# Reading a minibinder's interface with a nucleotidyl transferase domain

The surface this binder covered had three parts: a helix carrying a tryptophan and a leucine, neighbouring strands with two acidic side chains, and a helix near the N-terminus. They belong to a polymerase nucleotidyl transferase domain-containing protein from the TACK group of archaea.

Target sequence: MVNYDYLIKDARMRQDVFKKLDKYLRIIKEVVRSIDPDAEVYLFGSVAENRYALSSDIDVLVITNADPGIVLEKLWRAGIGPPFEVHIRMPNELVYYERFSN

Starting binder, 93 residues: DAEIYLKRIKNLLKQLKKVDSKTSKAFYLLYELFMEQRKFARAIKNPEEFEKEIEEILKEGREAMEKILTYYPDFKEGAEMAFERVKFLFYGQ

Backbone model:
Amino acid sequence: MVNYDYLIKDARMRQDVFKKLDKYLRIIKEVVRSIDPDAEVYLFGSVAENRYALSSDIDVLVITNADPGIVLEKLWRAGIGPPFEVHIRMPNELVYYERFSN
Amino acid sequence: DAEIYLKRIKNLLKQLKKVDSKTSKAFYLLYELFMEQRKFARAIKNPEEFEKEIEEILKEGREAMEKILTYYPDFKEGAEMAFERVKFLFYGQ
């Protein structure tokens, strides 16, 4: 059985995030670039295509050579949590994404 | 291809059992575990086929999560919300 207290908190956070999406995206970019100034940040998936609902995950791709655990830890400390799905990839992995999207 | 995601989940759980729970790698593995579990939940066509496996991976996932949260208490609320969302995708309809 699921814990409804945490589901309610998840729903409230999702409402705030979607209402202030540009603010949270700026926070993500600032945190990531504080670790790796050359990092690239992309929004993708249903939110990037403007096909989202409040139940949608927010897919963010971070291209960096920095340690993924450190990046994720700093993002969570800055308030970037569960509705965001942050994918950390190295620059050479970006070629694989472009190949599959063709 | 639910079975591909299940295989990835089992591999992540094995790594989580061996990793030092205080490290950033443990946090990364837990994050990846939640992502793969959501993929598995969305790929299942017949949930009865995987009933035992779902119970096992959720139990092991909670154990791994609780060990990591001992060293990262600031993440408790976010991790609990993520875990409950995974359970909702499996059981909540």
């Amino acid at each position: 059985m699921v814990n409804y207290d945490y589901l309610i908190k998840d729903a409230r956070m999702r409402q705030d995030v979607f209402k202030k999406l540009d603010k949270y995206l700026r926070i993500i970019k600032e945190v990531v670039r504080s670790i790796d100034p050359d990092a690239e940040v992309y929004l993708f998936g249903s939110v990037a295509e403007n096909r989202y609902a409040l139940s949608s995950d927010i897919d963010v791709l971070v291209i960096t050579n920095a340690d993924p655990g450190i990046v994720l830890e700093k993002l969570w400390r800055a308030g970037i949590g569960p509705p965001f799905e942050v994918h950390i990839r190295m620059p050479n992995e970006l070629v694989y994404y472009e190949r599959f999207s063709n | 291809d639910a079975e591909i995601y299940l295989k990835r989940i089992k591999n992540l759980l094995k790594q989580l059992k061996k990793v030092d729970s205080k490290t950033s790698k443990a946090f990364y593995l837990l994050y990846e575990l939640f992502m793969e579990q959501r993929k598995f939940a969305r790929a299942i066509k017949n949930p009865e086929e995987f009933e035992k496996e779902i119970e096992e991976i959720l139990k092991e996932g909670r154990e791994a999560m609780e060990k990591i949260l001992t060293y990262y208490p600031d993440f408790k609320e976010g991790a609990e919300m993520a875990f409950e969302r995974v359970k909702f995708l499996f059981y909540g309809q």

The binder's helix 2 ran past target Leu72 and Trp76 to the acidic pair, Asp57 and Glu85. Its helix 4 lay against the target's N-terminal helix, around Tyr6. Every structure here was predicted, and every outcome came from a computational model's assessment, with nothing measured. Each mutant was made from the best design so far and compared with it.

## 1. Gly78→Ile

Gly78, in the binder's helix 4, only grazed target Trp76 and Pro82. With isoleucine there, the model rated the design more likely to bind, and the change was kept. The new side chain rested against Trp76, probably supplying hydrophobic contact that glycine could not.

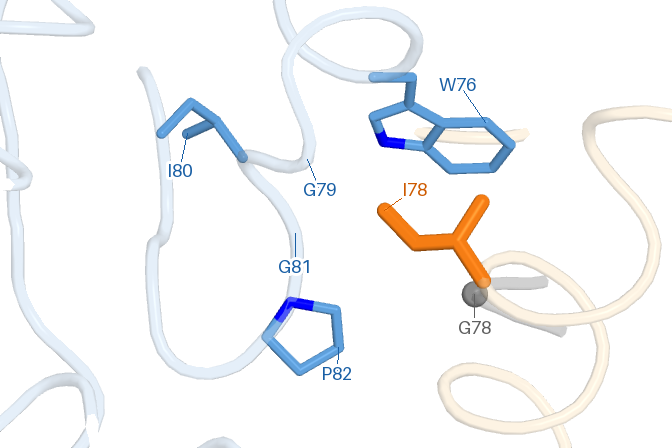
Gly78→Ile near target Trp76 and Pro82, with the old side chain in gray, the new one in orange and target residues in blue. Dashes in these pictures mark polar contacts in a single prediction; a bond that most other predictions lack is treated as absent in the text.

## 2. Tyr31→Asn

Tyr31, in binder helix 2, touched target Leu72, Trp76 and Val86 and hydrogen-bonded to the backbone of Phe84 and Val86. By the model, this mutant was far more likely to bind, and it became the best design so far.

Asn31 retained the Leu72 contact and the bond to Val86, while binder Glu32 gained a salt bridge with target Arg89. A compact side chain that still reached the backbone may have let the helix settle better.

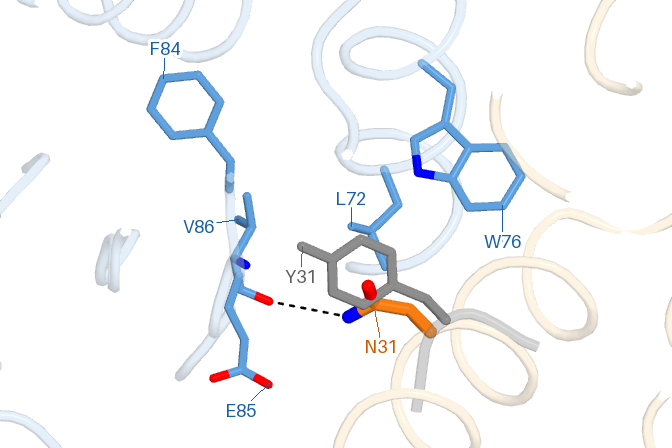
Tyr31→Asn among target Leu72, Trp76, Phe84 and Val86.

## 3. Arg38→Gln

Further along helix 2, binder Arg38 formed salt bridges with target Asp57 and Glu85. Glutamine made binding less likely in the model, so arginine stayed. Gln38 hardly reached either acid, suggesting that this spot called for a long, positively charged side chain.

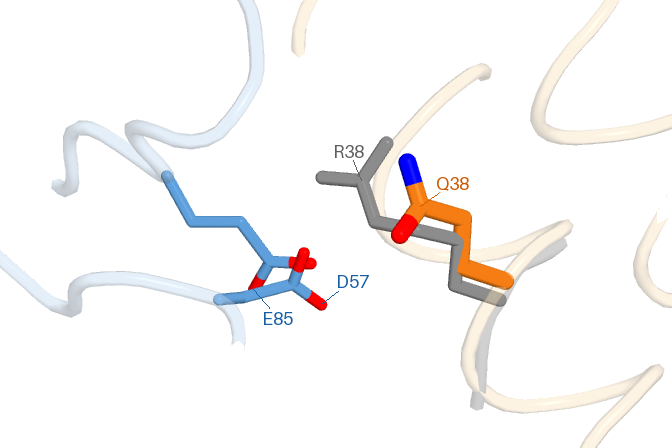
Arg38→Gln facing target Asp57 and Glu85.

## 4. Asn31→His

Binder Asn31 touched target Leu72 and bonded to the backbone of Val86. The model judged the histidine mutant less likely to bind, and it was dropped. His31 touched both residues but made no hydrogen bond, and binder Glu32 lost its bridge to target Arg89. The ring probably could not place a polar atom where the amide had.

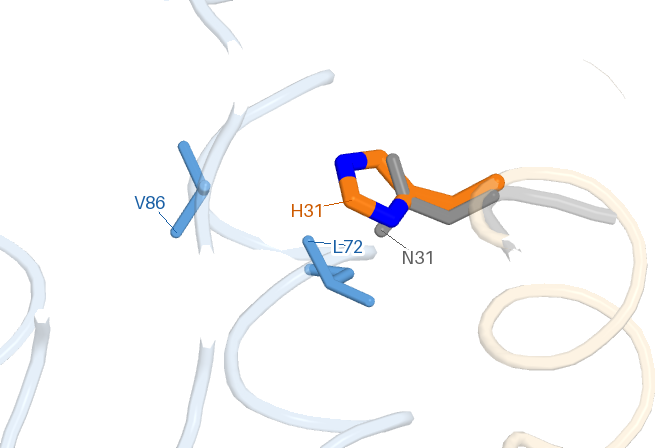
Asn31→His beside target Leu72 and Val86.

## 5. Asn31→Ser/Phe75→Gln/Glu77→Asp

Binder Asn31 bonded to target Val86, the loop residue Phe75 lay against target Glu73, Trp76 and Arg77, and Glu77 in helix 4 paired with target Lys9. Together, the changes left the design less likely to bind, by the model, and none was kept.

Ser31 lacked the backbone bond and Gln75 lost target Glu73, whereas Asp77 preserved the salt bridge and added a hydrogen bond to target Tyr6. Either loss could have mattered, but their effects could not be separated.

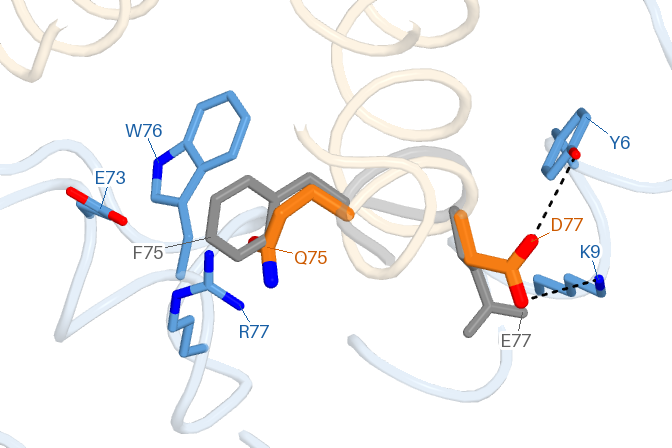
Phe75→Gln and Glu77→Asp with target Tyr6, Lys9, Glu73, Trp76 and Arg77.

## 6. Arg85→Asn

Arg85, in binder helix 4, paired with target Asp57 and bonded to the backbone of Ser55, though it sat near the target's similarly charged Arg14. The mutant came out less likely to bind in the model and was set aside. Asn85 traded those partners for hydrogen bonds to target Asp10 and Arg14, and binder Met81 lost target Tyr6. The contacts alone did not show why the trade was unfavorable.

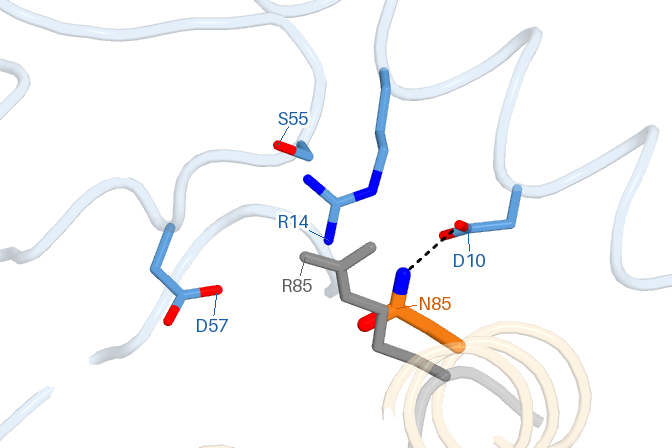
Arg85→Asn among target Asp10, Arg14, Ser55 and Asp57.

## 7. Leu30→Phe

Binder Leu30, in helix 2, made only glancing contact with target Trp76. The model found binding less likely with phenylalanine, so leucine remained. The ring did reach Trp76, but binder Glu32 lost target Arg89 and binder Ile78 lost target Gly79. The extra bulk may have disturbed the fit nearby.

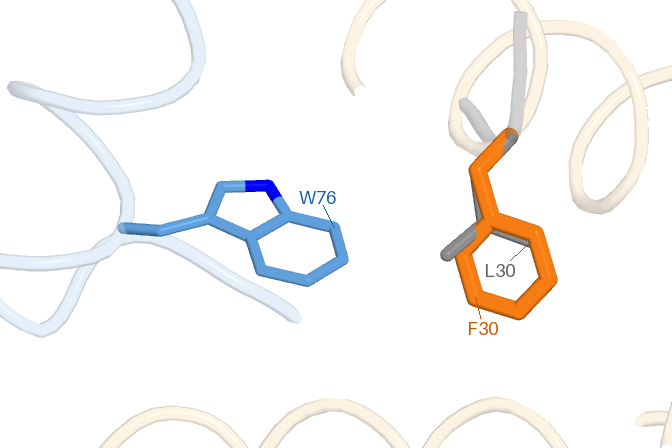
Leu30→Phe next to target Trp76.

## 8. Phe27→Leu

Binder Phe27, also in helix 2, leaned on target Glu73 and Trp76. Leucine made the design more likely to bind, according to the model, and was carried forward.

Leu27 held both contacts. Binder Tyr28 gained a hydrogen bond to target Arg89, while binder Ser24 lost one to target Asp67. Perhaps the smaller side chain covered the same patch with less crowding.

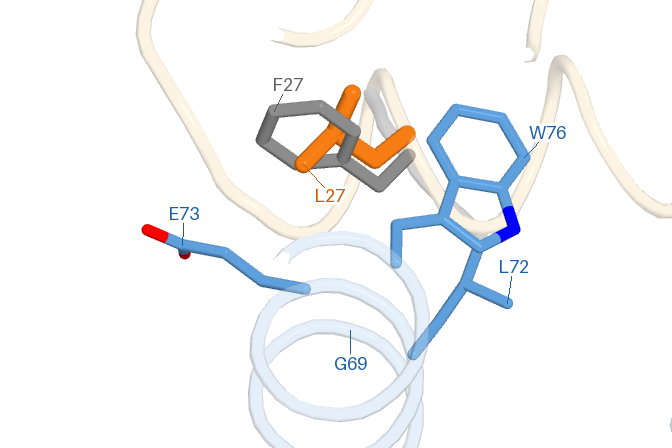
Phe27→Leu with target Gly69, Leu72, Glu73 and Trp76.

## 9. Phe75→Tyr

This change added a hydroxyl to binder Phe75, the loop residue touching target Glu73, Trp76 and Arg77. The model rated the result far less likely to bind, and phenylalanine stayed. Of those partners, Tyr75 kept only Trp76. The site probably had no comfortable place for a polar group at the ring's tip.

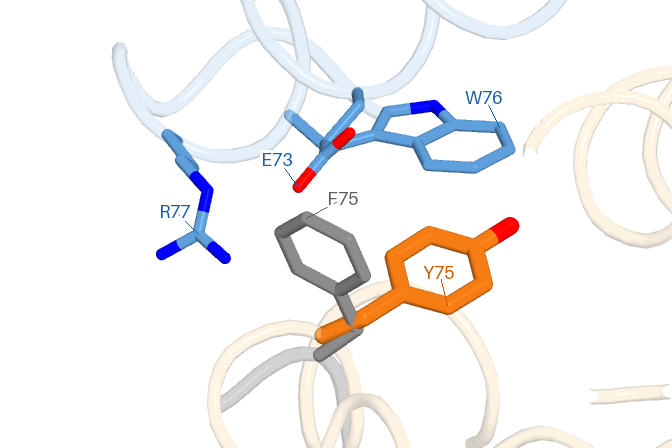
Phe75→Tyr beside target Glu73, Trp76 and Arg77.

## 10. Leu30→Phe/Lys76→Ile/Arg85→Gly

Binder Leu30 brushed target Trp76, binder Lys76 brushed target Tyr6, and binder Arg85 engaged target Ser55 and Asp57. This mutant was about as likely to bind as before, by the model, and was not adopted.

None of the new residues made more than fleeting contact. Because Leu30→Phe and a different replacement of Arg85 had each done worse alone, the contacts offered no clear explanation. Arg85 was apparently dispensable in this combination.

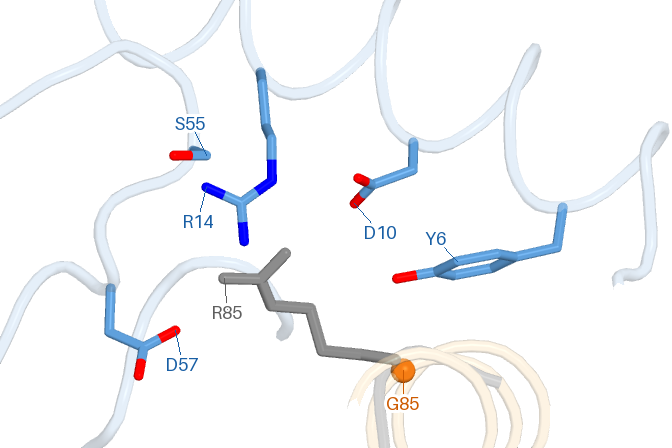
Arg85→Gly with target Tyr6, Arg14, Ser55 and Asp57.

## 11. Met81→Ala/Glu84→Asp/Lys87→Glu

On binder helix 4, Met81 touched target Tyr6, Lys9, Asp10 and Pro82; Glu84 met target Val2, Asn3 and Tyr6; and Lys87 reached target Met1 and Val2. The modelled likelihood of binding hardly moved, and the changes were left behind.

Ala81 kept only target Pro82, Asp84 kept only Tyr6, and Glu87 had no lasting partner. Losing so much at so little cost suggested that this stretch bore little of the load.

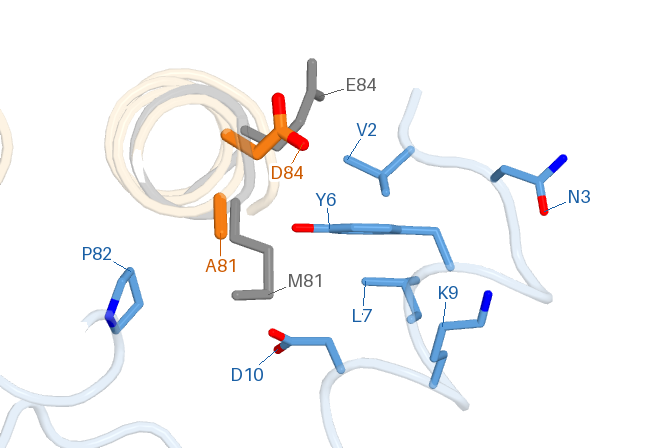
Met81→Ala and Glu84→Asp near target Asn3, Tyr6, Lys9 and Pro82.

## 12. Asp1→Ser

The binder's first residue, Asp1, had no consistent contact with the target. Serine left the design about equally likely to bind in the model and was not kept. It found no partner either, which probably explained the indifference.

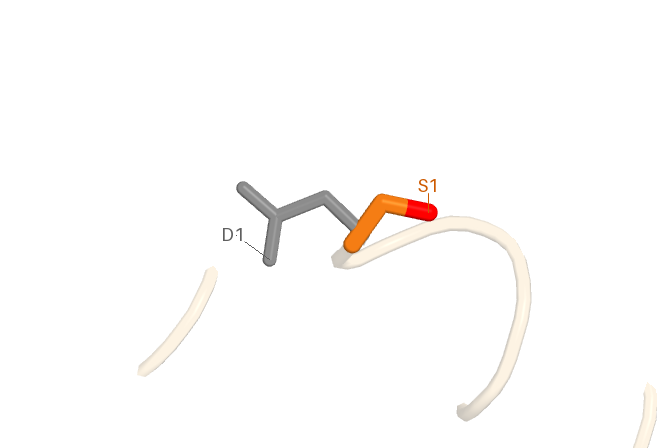
Asp1→Ser, with no target residue close enough to draw.

## 13. Met35→Tyr

Met35, in binder helix 2, lay across target strand residues Glu85 and His87. Binding became less likely with tyrosine, by the model, so methionine was retained. Tyr35 touched the same pair, leaving the cause unclear, though a flexible chain may have followed the strand better than a rigid ring.

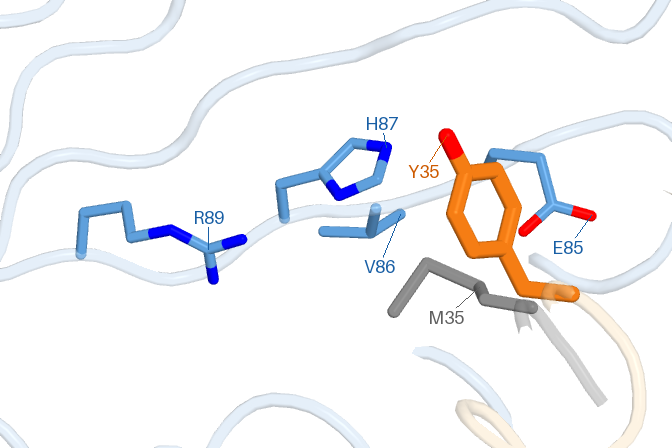
Met35→Tyr by target Glu85, Val86, His87 and Arg89.

## 14. Arg38→Lys/Lys87→Val/Tyr91→Val

Binder Arg38 bridged target Asp57 and Glu85. In helix 4, Lys87 reached target Met1 and Val2, while Tyr91 had no regular partner. The model judged this mutant more likely to bind, and all three changes entered the best design so far.

Lys38 preserved both salt bridges, and neither valine held onto the target. Binder Phe88 gained contact with target Tyr6, while binder Glu77 lost its bridge to target Lys9. No single change could be credited.

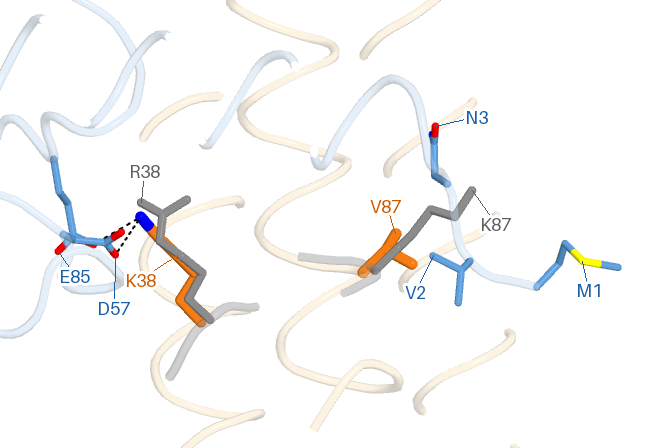
Arg38→Lys and Lys87→Val with target Met1, Val2, Asp57 and Glu85.

## 15. Lys38→Arg/Phe75→Lys/Glu84→Asp

Binder Lys38 paired with the target's two acids, Phe75 rested on target Glu73, Trp76 and Arg77, and Glu84 met target Asn3 and Tyr6. By the model, the combination was less likely to bind, and it was discarded.

Arg38 kept both bridges, but Asp84 lost the hydrogen bond to target Asn3. Lys75 paired with target Glu73 while bringing its positive charge close to target Arg77. That repulsion may have contributed, although this mutant did not isolate it.

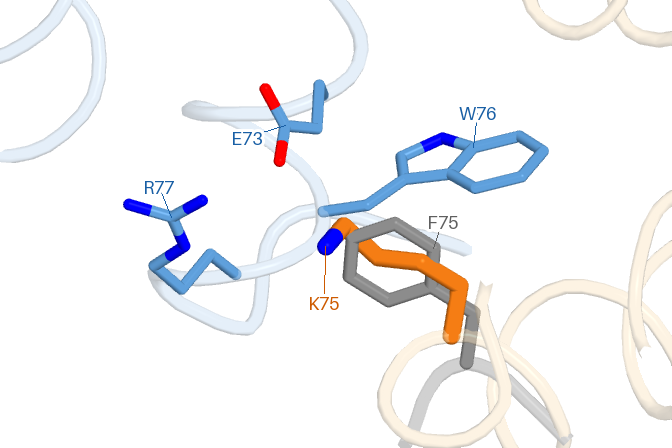
Phe75→Lys among target Glu73, Trp76 and Arg77.

## 16. Ser24→His

Ser24, in binder helix 2, sat against target Gly69 and Ile70. The model saw essentially no difference in the likelihood of binding, so serine stayed. His24 kept both contacts and hydrogen-bonded to target Glu73. The new bond may simply have replaced ones those polar groups could make with water.

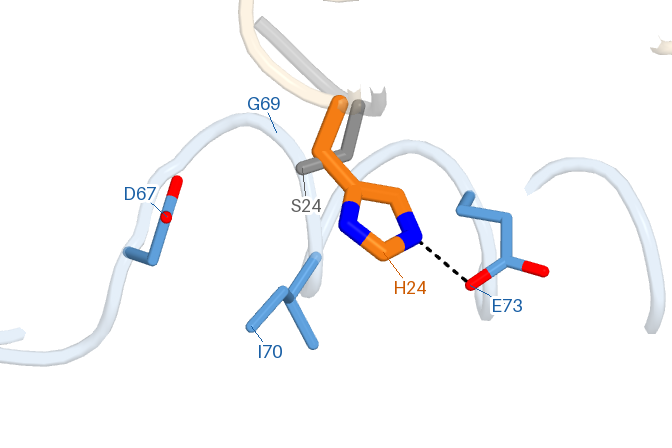
Ser24→His near target Asp67, Gly69, Ile70 and Glu73.

## 17. Glu77→Leu

By this point, binder Glu77 only skimmed target Lys9. With leucine, binding was about as likely in the model, and the change was not taken up. Leu77 was similarly loose against Lys9, so the position seemed to contribute little.

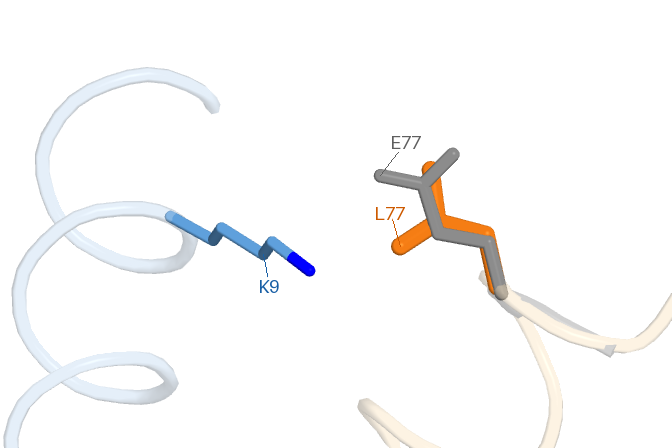
Glu77→Leu beside target Lys9.

## 18. Glu32→Trp/Glu84→Met/Phe88→Ile

Binder Glu32 paired with target Arg89, Glu84 met target Asn3 and Tyr6, and Phe88 covered target Tyr6 and Leu7. The model ranked this mutant less likely to bind, and it was dropped.

Trp32 found no stable partner, while Met84 and Ile88 both touched target Val2 and Tyr6. Binder Tyr28 and Asn31 also lost their hydrogen bonds to target Arg89 and Val86. The loss of these polar links along helix 2 was a plausible cause, but could not be pinned on one change.

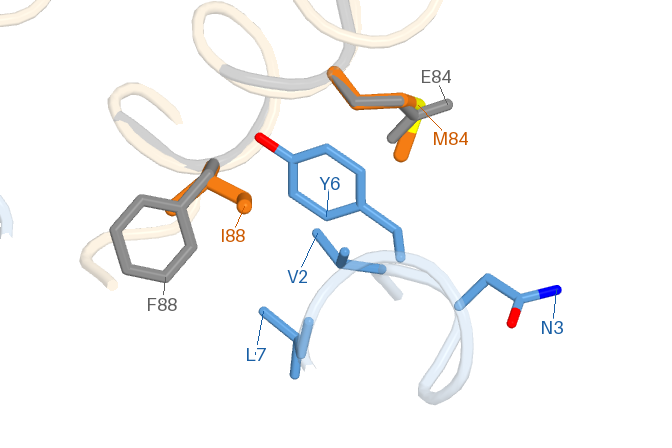
Glu84→Met and Phe88→Ile with target Val2, Asn3, Tyr6 and Leu7.

## What this target wants from a binder

Mutant 14 was the best overall, carrying Phe27→Leu/Tyr31→Asn/Arg38→Lys/Gly78→Ile/Lys87→Val/Tyr91→Val. By the model, it was far more likely to bind than the start, and its interface was predicted with confidence.

Final binder: DAEIYLKRIKNLLKQLKKVDSKTSKALYLLNELFMEQKKFARAIKNPEEFEKEIEEILKEGREAMEKILTYYPDFKEIAEMAFERVVFLFVGQ

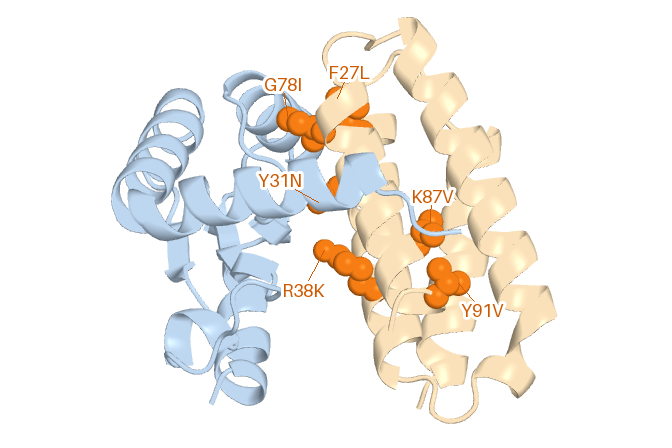
The final complex, with the target in pale blue, the binder in pale orange and side chains that differ from the start as orange spheres.

Around target Trp76, the predictions favored hydrophobic side chains of the proper size: leucine at binder position 27, phenylalanine at 75 and isoleucine at 78. Along the target's strands, they favored a compact asparagine at 31 bonding to the Val86 backbone, methionine at 35, and a positive charge at 38 facing Asp57 and Glu85. Binder Tyr28 and Glu32 added links to target Arg89, as did binder Arg42 to target Asp57. Contacts with the target's N-terminal helix appeared more forgiving.

The predictions argued against rings at binder positions 31 and 35, phenylalanine alone at 30, asparagine at 85 and a neutral side chain at 38. Above all, they favored keeping the ring at 75 nonpolar, since one added hydroxyl there caused the largest predicted setback.